# Editing a minibinder against an actinomycete serine hydrolase

The target is a serine hydrolase from Actinomycetes: MTWSVLVVDAGTDEVLAAETPDAVLRTASVAKVLLLSALAEALEAGTVTASEVLDRSVTPRVADSGLWHRLDVAALPVGDVATLVGTVSDNWATNVLVERLGLGVVQAVGPREGLGATQLWDVVRDDRGPADPPTLSTGTASEWVSVLTRLHRGTWVSPAVSARVLGWLAGGADHSMVAGALGLDPLVVPDGPVRVVSKTGTDDGVRCDVGLVTGPGRTVAYAVLANDGDVTATLARMRGLGDRVRAWVS

The starting binder is: KKLRKVSDYDFSSLEDLEEFARDYSEAFEEKDPSLAELFKESYEKRGDEDRKKMIESFFAPIAERVFNK

Here is the predicted structure of the unmutated complex.
Amino acid sequence: MTWSVLVVDAGTDEVLAAETPDAVLRTASVAKVLLLSALAEALEAGTVTASEVLDRSVTPRVADSGLWHRLDVAALPVGDVATLVGTVSDNWATNVLVERLGLGVVQAVGPREGLGATQLWDVVRDDRGPADPPTLSTGTASEWVSVLTRLHRGTWVSPAVSARVLGWLAGGADHSMVAGALGLDPLVVPDGPVRVVSKTGTDDGVRCDVGLVTGPGRTVAYAVLANDGDVTATLARMRGLGDRVRAWVS
Amino acid sequence: KKLRKVSDYDFSSLEDLEEFARDYSEAFEEKDPSLAELFKESYEKRGDEDRKKMIESFFAPIAERVFNK
């Protein structure tokens, strides 16, 4: 059982909560934010356009998180593929975007922006063989909070990249962890004073939630990463931290 | 104890591969037990050629980023 936790005021960097924030954990799908960052950068540079159509058959079928493997449509514009990644953590859409950009291009974002151990190491696989990296991604709470505060400030890669990534994460549908305490319906546009953008990661022994919560008082950046704990106890603690975040933004 | 830099290992050498595994398994264990456990499990279930590939693609890059700044 291992945690990496950091919660800060996104405007001031005031630390509100911390627990081993530099511990390097497996983070599953959280690192898809780095994929979306690389895509947003390619869109800004004009090497990809949002209307470019991508056929999912360019990569093998991958099931589980996401919708594209259940849809009839075989090809979607880049913008829709990105929306699938941001909203439902779509695995097939993830791999199609990695194929279009190149894994090396995606992997260059983190180190260039100052990340150490936070990285997307591979494409999503149903089974990892002996030649593959042993896990999809790693990260630390401190590095994810740095990404989130820079997204909030418009300094993650560029202002345009920051805005696009925030837009994709704002549609995130998985409020099962920290964000669950906010009482929001992720399927509707919120009309109250509290907003969240977030990305979760779920795998055997992995529960992670990173995000920004804005309320009347301030914006809070959080990264809450957990490995190898009891799932029910892990989620209960994550929701307790969410209660504290809700109070801090009030 | 001073760690040998990741860039100084020759992973085509079995002796260097095994030295990396010992030294960096210990370093991960001191700094991050979760990564140390992942390394141990990944290493033990692989033969030498797959160990080389896994270390080159994952553990060497992460070790370099974490320890050889």
């Amino acid at each position: 059982m291992t945690w990496s936790v950091l919660v800060v005021d996104a405007g001031t960097d005031e630390v509100l909560a911390a627990e081993t924030p530099d511990a390097v954990l497996r983070t599953a799908s959280v690192a898809k934010v780095l994929l979306l960052s690389a895509l947003a950068e390619a869109l800004e540079a004009g090497t990809v356009t949002a209307s470019e159509v991508l056929d999912r058959s360019v990569t093998p079928r991958v099931a589980d998180s996401g919708l594209w493997h259940r849809l009839d449509v075989a090809a979607l514009p880049v913008g829709d593929v990105a929306t699938l990644v941001g909203t439902v953590s779509d695995n097939w859409a993830t791999n199609v975007l990695v194929e279009r950009l190149g894994l090396g291009v995606v992997q260059a974002v983190g180190p260039r922006e100052g990340l150490g151990a936070t990285q997307l190491w591979d494409v999503v696989r149903d089974d990892r063989g002996p030649a593959d990296p042993p896990t999809l991604s790693t990260g630390t709470a401190s590095e994810w909070v740095s990404v989130l505060t820079r997204l909030h400030r418009g300094t993650w890669v560029s202002p345009a990249v920051s805005a696009r990534v925030l837009g994709w994460l704002a549609g995130g549908a998985d409020h099962s962890m920290v964000a669950g305490a906010l009482g929001l319906d992720p399927l509707v546009v919120p009309d109250g004073p509290v907003r969240v953008v977030s990305k979760t990661g779920t795998d055997d022994g992995v529960r992670c939630d990173v995000g920004l919560v804005t309320g009347p008082g301030r914006t809070v950046a959080y990264a809450v990463l957990a490995n190898d704990g009891d799932v029910t106890a892990t989620l209960a603690r994550m929701r307790g931290l969410g209660d504290r975040v809700r109070a801090w933004v009030s | 104890k001073k760690l040998r830099k990741v860039s100084d290992y020759d992973f085509s050498s079995l002796e260097d591969l095994e030295e990396f595994a010992r030294d960096y398994s210990e370093a991960f264990e001191e700094k991050d037990p979760s990564l140390a456990e992942l390394f141990k499990e990944s290493y033990e279930k692989r033969g030498d050629e797959d160990r080389k590939k896994m270390i080159e693609s994952f553990f060497a890059p992460i070790a370099e980023r974490v320890f050889n700044k």

All structures and outcomes here are computed predictions, not measurements, and real binding may differ.

## Candidate 1

Is the variant with L38D and R65Y predicted to bind the target more strongly than the starting design?

No, it is predicted to bind far more weakly. Binder Leu38, in helix 2, originally rests against target Arg26, Pro134 and Thr135, while binder Arg65, in helix 3, meets target Gly116. The variant cannot be placed reliably, so its contacts are unknown, and either edit could be responsible. The starting design remains the running best.

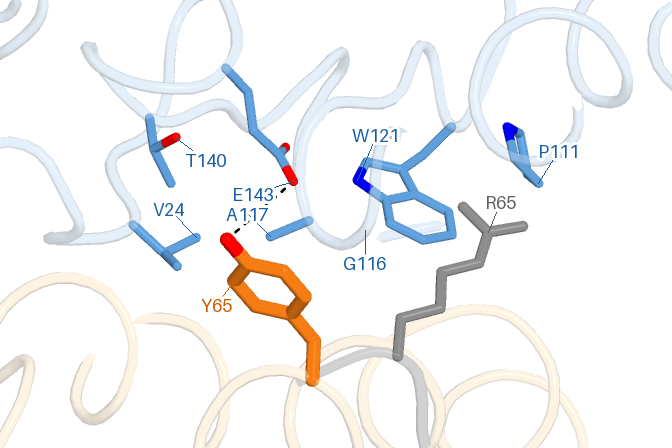
R65Y near target Pro111, Gly116 and Ala117, with the old side chain gray, the new one orange and target residues blue. These views use one predicted model apiece and draw its polar contacts as dashes; the text follows the consensus of the predictions, so the two can differ.

## Candidate 2

With L38E alone, is the binder expected to hold the target more firmly?

No, much less firmly, with no dependable predicted arrangement. Glutamate might seem a natural partner for target Arg26, but the binder's leucine also covers target Pro134 and Thr135. A charged group probably suits that partly nonpolar patch poorly.

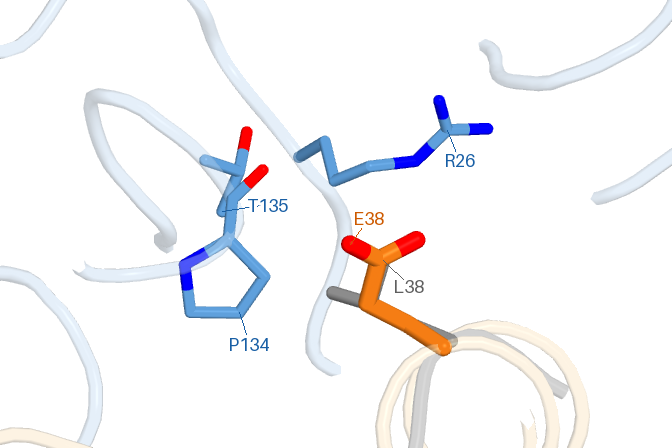
L38E with target Arg26, Pro134 and Thr135.

## Candidate 3

True or false: L35Y with L38Q strengthens predicted binding.

False; predicted binding gets far weaker. Binder Leu35, in helix 2, lies against target Val24, and the new side chains have no trustworthy placement. Both edits replace leucine with something more polar, which may spoil hydrophobic packing.

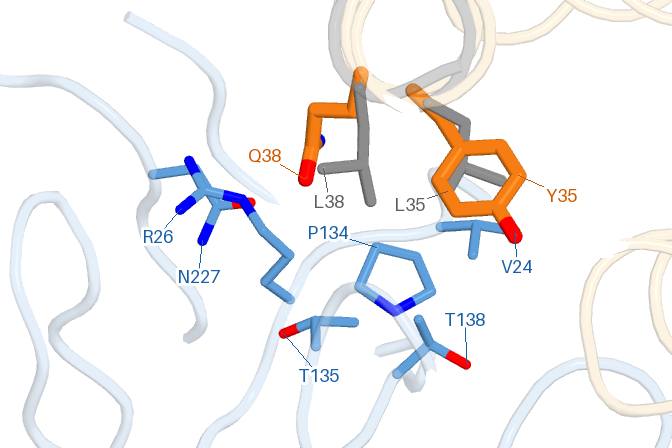
L35Y and L38Q with target Val24, Arg26, Pro134 and Thr135.

## Candidate 4

Is the variant with D50F and P61V predicted to bind more strongly?

No, modelled binding is much weaker. In binder helix 3, Asp50 touches target Pro130 and Pro61 touches target Trp121. Greasier side chains might seem suited to these rings, but the variant's position is too uncertain to explain the loss.

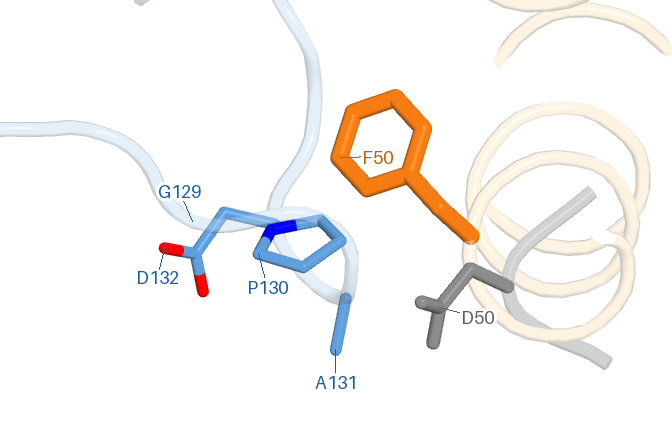
D50F, overlaid on the earlier design's pose, with target Gly129, Pro130, Ala131 and Asp132.

## Candidate 5

Does I62Y give the binder a firmer predicted hold?

No, the predicted hold is far looser. Binder Ile62, in helix 3, nestles among target Ala117, Trp121 and Thr138. Tyrosine's ring and hydroxyl may be too bulky or polar for that space, though no reliable complex emerges to confirm this.

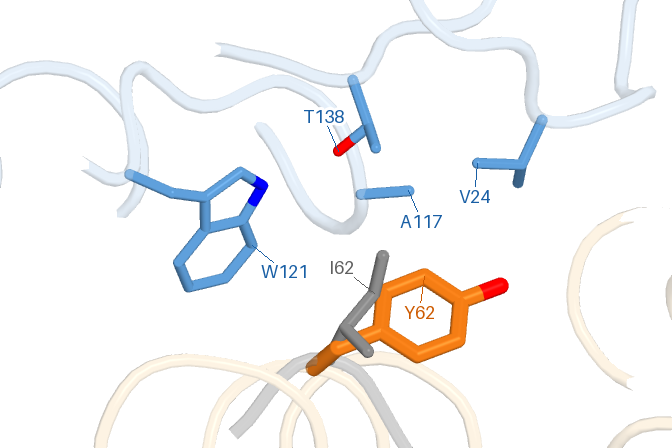
I62Y with target Ala117, Trp121 and Thr138.

## Candidate 6

True or false: R46K with M54W improves modelled binding.

False; modelled binding falls sharply, and the new contacts are uncertain. Binder Arg46, in a loop, lies against target Pro130 and hydrogen-bonds to the backbone of target Pro130 and Asp132. Lysine may be unable to span those sites as arginine's broad tip does. Binder Met54, in helix 3, only grazes target Pro134, and tryptophan could add crowding there.

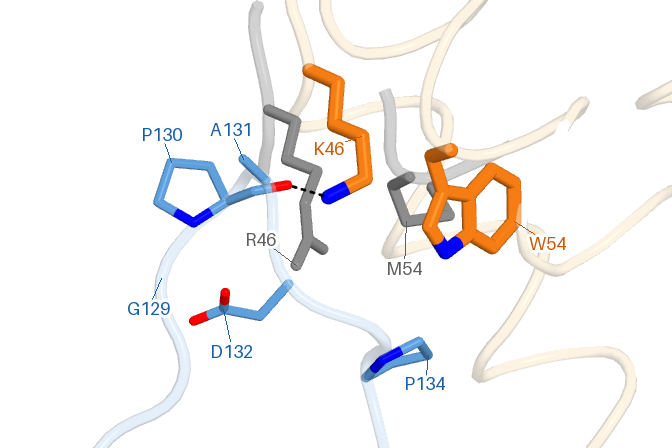
R46K and M54W with target Pro130, Asp132 and Pro134.

## Candidate 7

Is the variant with K45S and V66L predicted to bind more strongly?

Yes, predicted binding is far stronger, and both edits enter the running best. Binder position 45, in helix 2, has no lasting target contact as lysine or serine. Binder position 66, in helix 3, only brushes target Ala117 as valine or leucine.

Elsewhere, binder Arg65 gains contact with target Pro111, while binder Leu38 loses target Thr135. The binder may settle differently, but these contacts do not explain so large a gain or show which edit causes it.

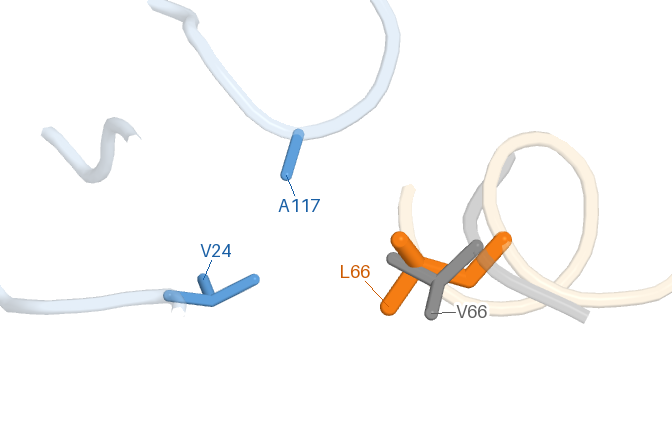
V66L with target Val24 and Ala117.

## Candidate 8

With R46W and K53Q added, is the running best expected to hold on more firmly?

No, much less firmly, and the prediction finds no convincing fit. Tryptophan probably cannot reproduce the hydrogen bonds from binder Arg46 to the backbone of target Pro130 and Asp132. Binder Lys53, in helix 3, hardly reaches target Ala131, although its replacement may also matter.

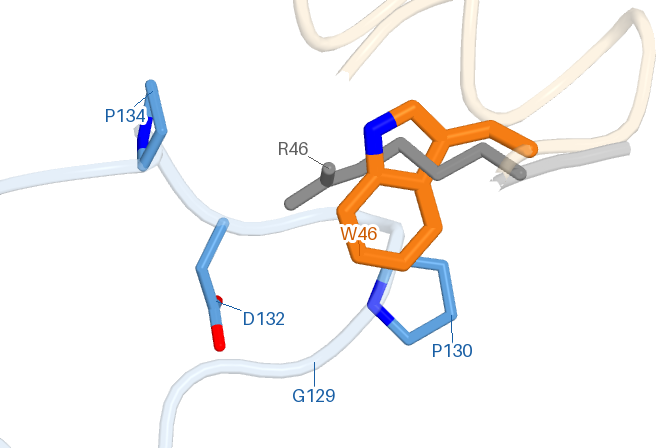
R46W with target Pro130, Asp132 and Pro134.

## Candidate 9

True or false: D32W strengthens predicted binding.

True, predicted binding improves, and the edit is carried forward. In a binder loop, Asp32 touches target Val24 and hydrogen-bonds to its backbone. Tryptophan keeps the packing but bonds to the backbone of target Asp22 instead, and its ring plausibly suits the nonpolar valine better. Binder Met54 also settles against target Pro134, and binder Leu66 against target Ala117.

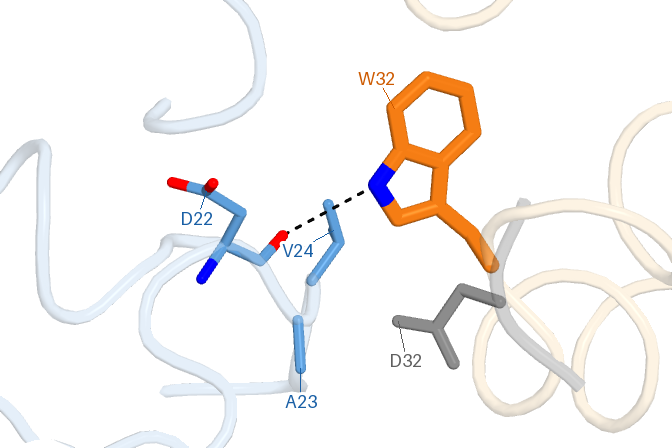
D32W with target Asp22, Ala23 and Val24.

## Candidate 10

Is the variant with F58I and R65K predicted to bind more strongly?

No, computed binding is far weaker. In the running best, Phe58 of helix 3 contacts target Trp121, Pro134, Thr135 and Thr138. Binder Arg65 lies along target Pro111 and Gly116 and hydrogen-bonds to the backbone of target Gly116 and Thr118. The smaller replacements may lack that reach, but their placement is unresolved and their effects cannot be separated.

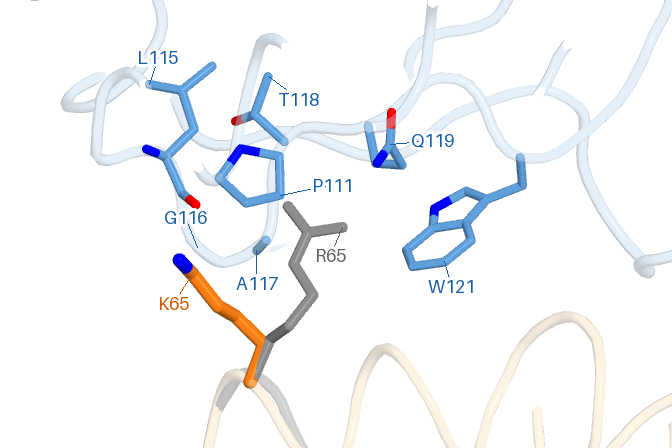
R65K, overlaid on the earlier design's pose, with target Pro111, Gly116 and Thr118.

## Candidate 11

Do L38W and S57K give a firmer modelled grip?

No, the modelled grip is much weaker, with no settled arrangement. Binder Leu38 sits against target Arg26 and Pro134, where tryptophan may be too large despite being hydrophobic. Binder Ser57, in helix 3, only skims target Trp121 and Pro133, and a long, charged lysine could also interfere.

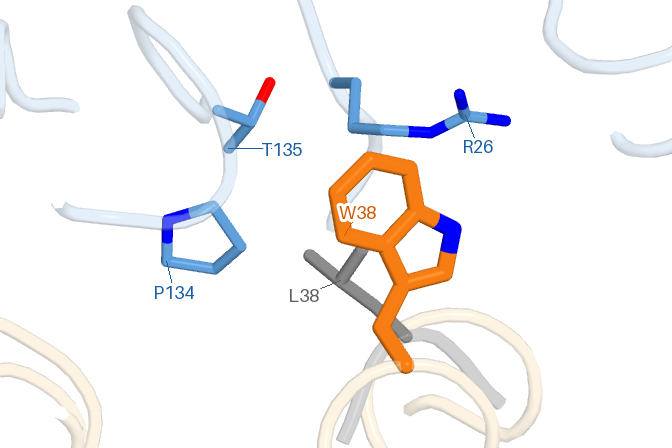
L38W with target Arg26, Pro134 and Thr135.

## Candidate 12

True or false: F58L alone strengthens computed binding.

False; computed binding gets far weaker. Leucine keeps contact with target Trp121 and Pro134 but gives up Thr135 and Thr138, and binder Leu38 loses target Pro134. In this setting, leucine's shape seems to fit less well than the flat ring.

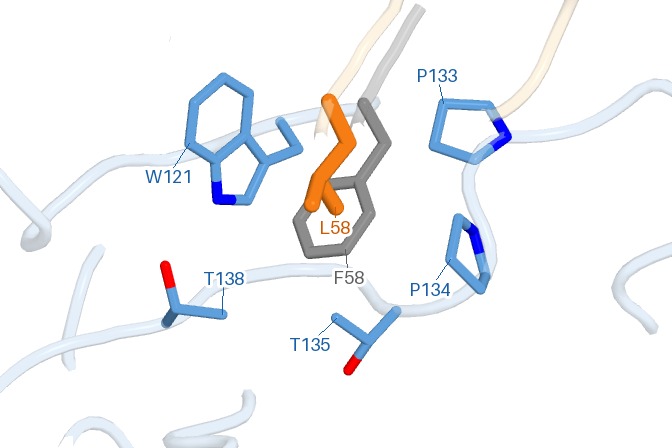
F58L with target Trp121, Pro134, Thr135 and Thr138.

## Candidate 13

Is the variant with L38Q and I62L predicted to bind more strongly?

No, it is predicted to bind much more weakly. Binder Gln38 retains target Arg26 but loses Pro134. Binder Leu62 touches target Ala117 and Trp121, whereas Ile62 in the running best meets only Trp121. Earlier losses at position 38 make glutamine the likelier cause, though neither edit is tested alone.

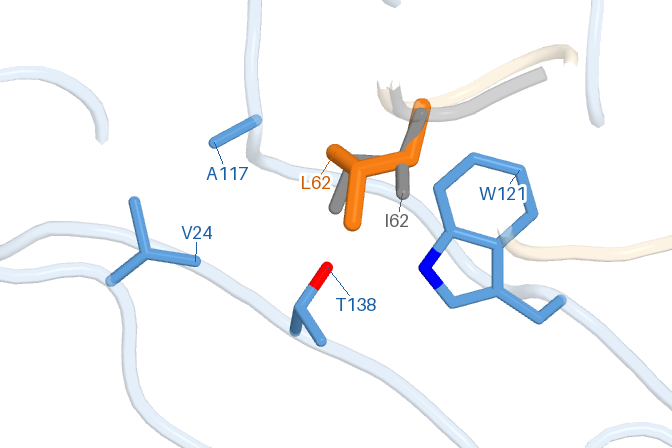
I62L with target Ala117, Trp121 and Thr138.

## Candidate 14

With W32Y and F58V, is the binder expected to hold the target more firmly?

Yes, the predicted hold is firmer, and this becomes the running best. Binder Tyr32 stays against target Val24 without the hydrogen bond to target Asp22. Binder Val58 keeps target Trp121 and meets Pro133 in place of Pro134, Thr135 and Thr138.

Binder Arg65 gains a hydrogen bond to the backbone of target Pro111. Meanwhile, binder Leu38 and Met54 lose their packing against target Pro134, as does binder Lys53 against target Ala131. The contacts do not readily explain the gain, and neither edit can take sole credit. Still, position 58 evidently need not be large or aromatic in every setting.

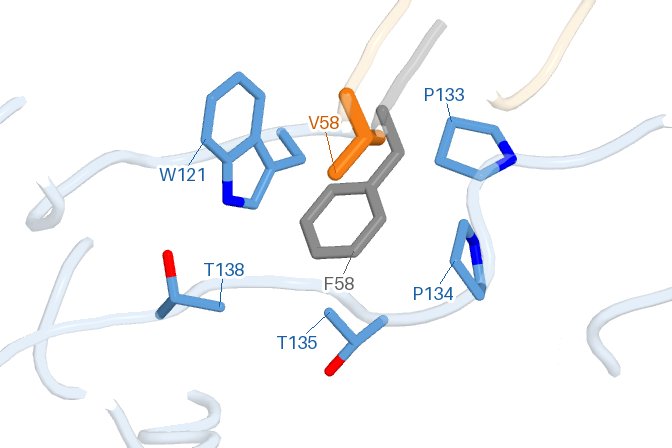
F58V with target Trp121, Pro133, Pro134, Thr135 and Thr138.

## Candidate 15

True or false: D50L with L66V improves predicted binding.

False; predicted binding drops steeply, and the binder's position becomes uncertain. Binder Asp50 touches target Pro130, and binder Leu66 rests on target Ala117. Returning to the shorter valine may loosen the latter contact, but losing aspartate could matter as much, since candidate 4 also replaces it and fares poorly.

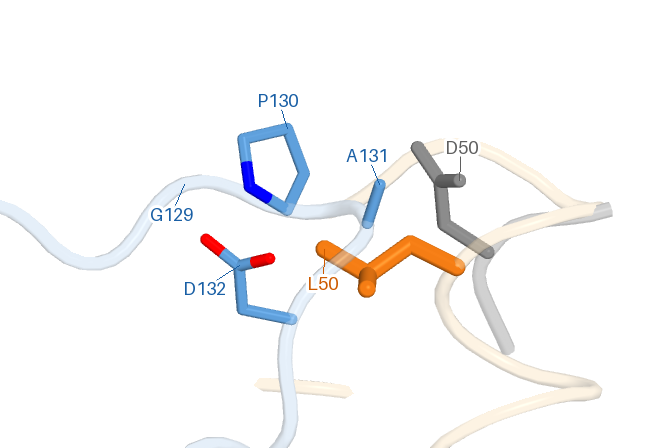
D50L, overlaid on the earlier design's pose, with target Pro130, Ala131 and Asp132.

## Candidate 16

Is the variant with R46F and K53E predicted to bind more strongly?

No, predicted binding is far weaker, with no reliable placement. Phenylalanine's side chain cannot donate the hydrogen bonds that binder Arg46 makes to the backbone of target Pro130 and Asp132. Reversing the charge of binder Lys53, which lightly touches target Ala131, may contribute too.

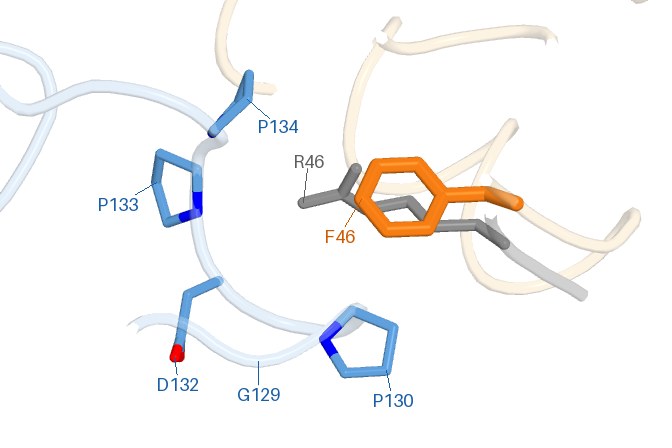
R46F with target Pro130, Asp132 and Pro134.

## What the predictions favor

The overall best is candidate 14: KKLRKVSDYDFSSLEDLEEFARDYSEAFEEKYPSLAELFKESYESRGDEDRKKMIESVFAPIAERLFNK

It differs from the start by D32Y, K45S, F58V and V66L. It is predicted to bind far better, and its interface is modelled with confidence.

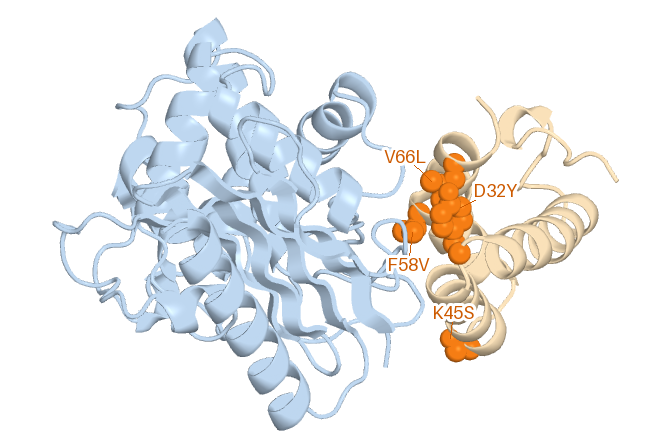
The whole final complex, with the target pale blue, the binder pale orange and side chains that differ from the start as orange spheres.

The predictions favor compact nonpolar side chains along binder helix 3. Val58, Pro61 and Ile62 gather around target Trp121, Ile62 and Leu66 cover target Ala117, and the larger Phe59 meets target Pro134. In helix 2, Leu38 rests on target Arg26 and Ser42 on target Pro134. Binder Leu35 and an aromatic residue at position 32 cover target Val24.

They also favor arginines that reach the target's loop backbone: binder Arg46 bonds to target Pro130 and Asp132, and binder Arg65 to target Pro111 and Leu115. Every candidate replacing either arginine, or binder Asp50 beside target Pro130, fares much worse, though always with a second edit present. Binder Ser45 and Leu66 are best kept together, since their benefit appears as a pair.

The predictions argue against glutamate at binder position 38, probably other polar or bulky residues there, and tyrosine at position 62. At position 58, size alone is a poor guide: leucine does much worse than phenylalanine, while valine paired with Tyr32 is favored.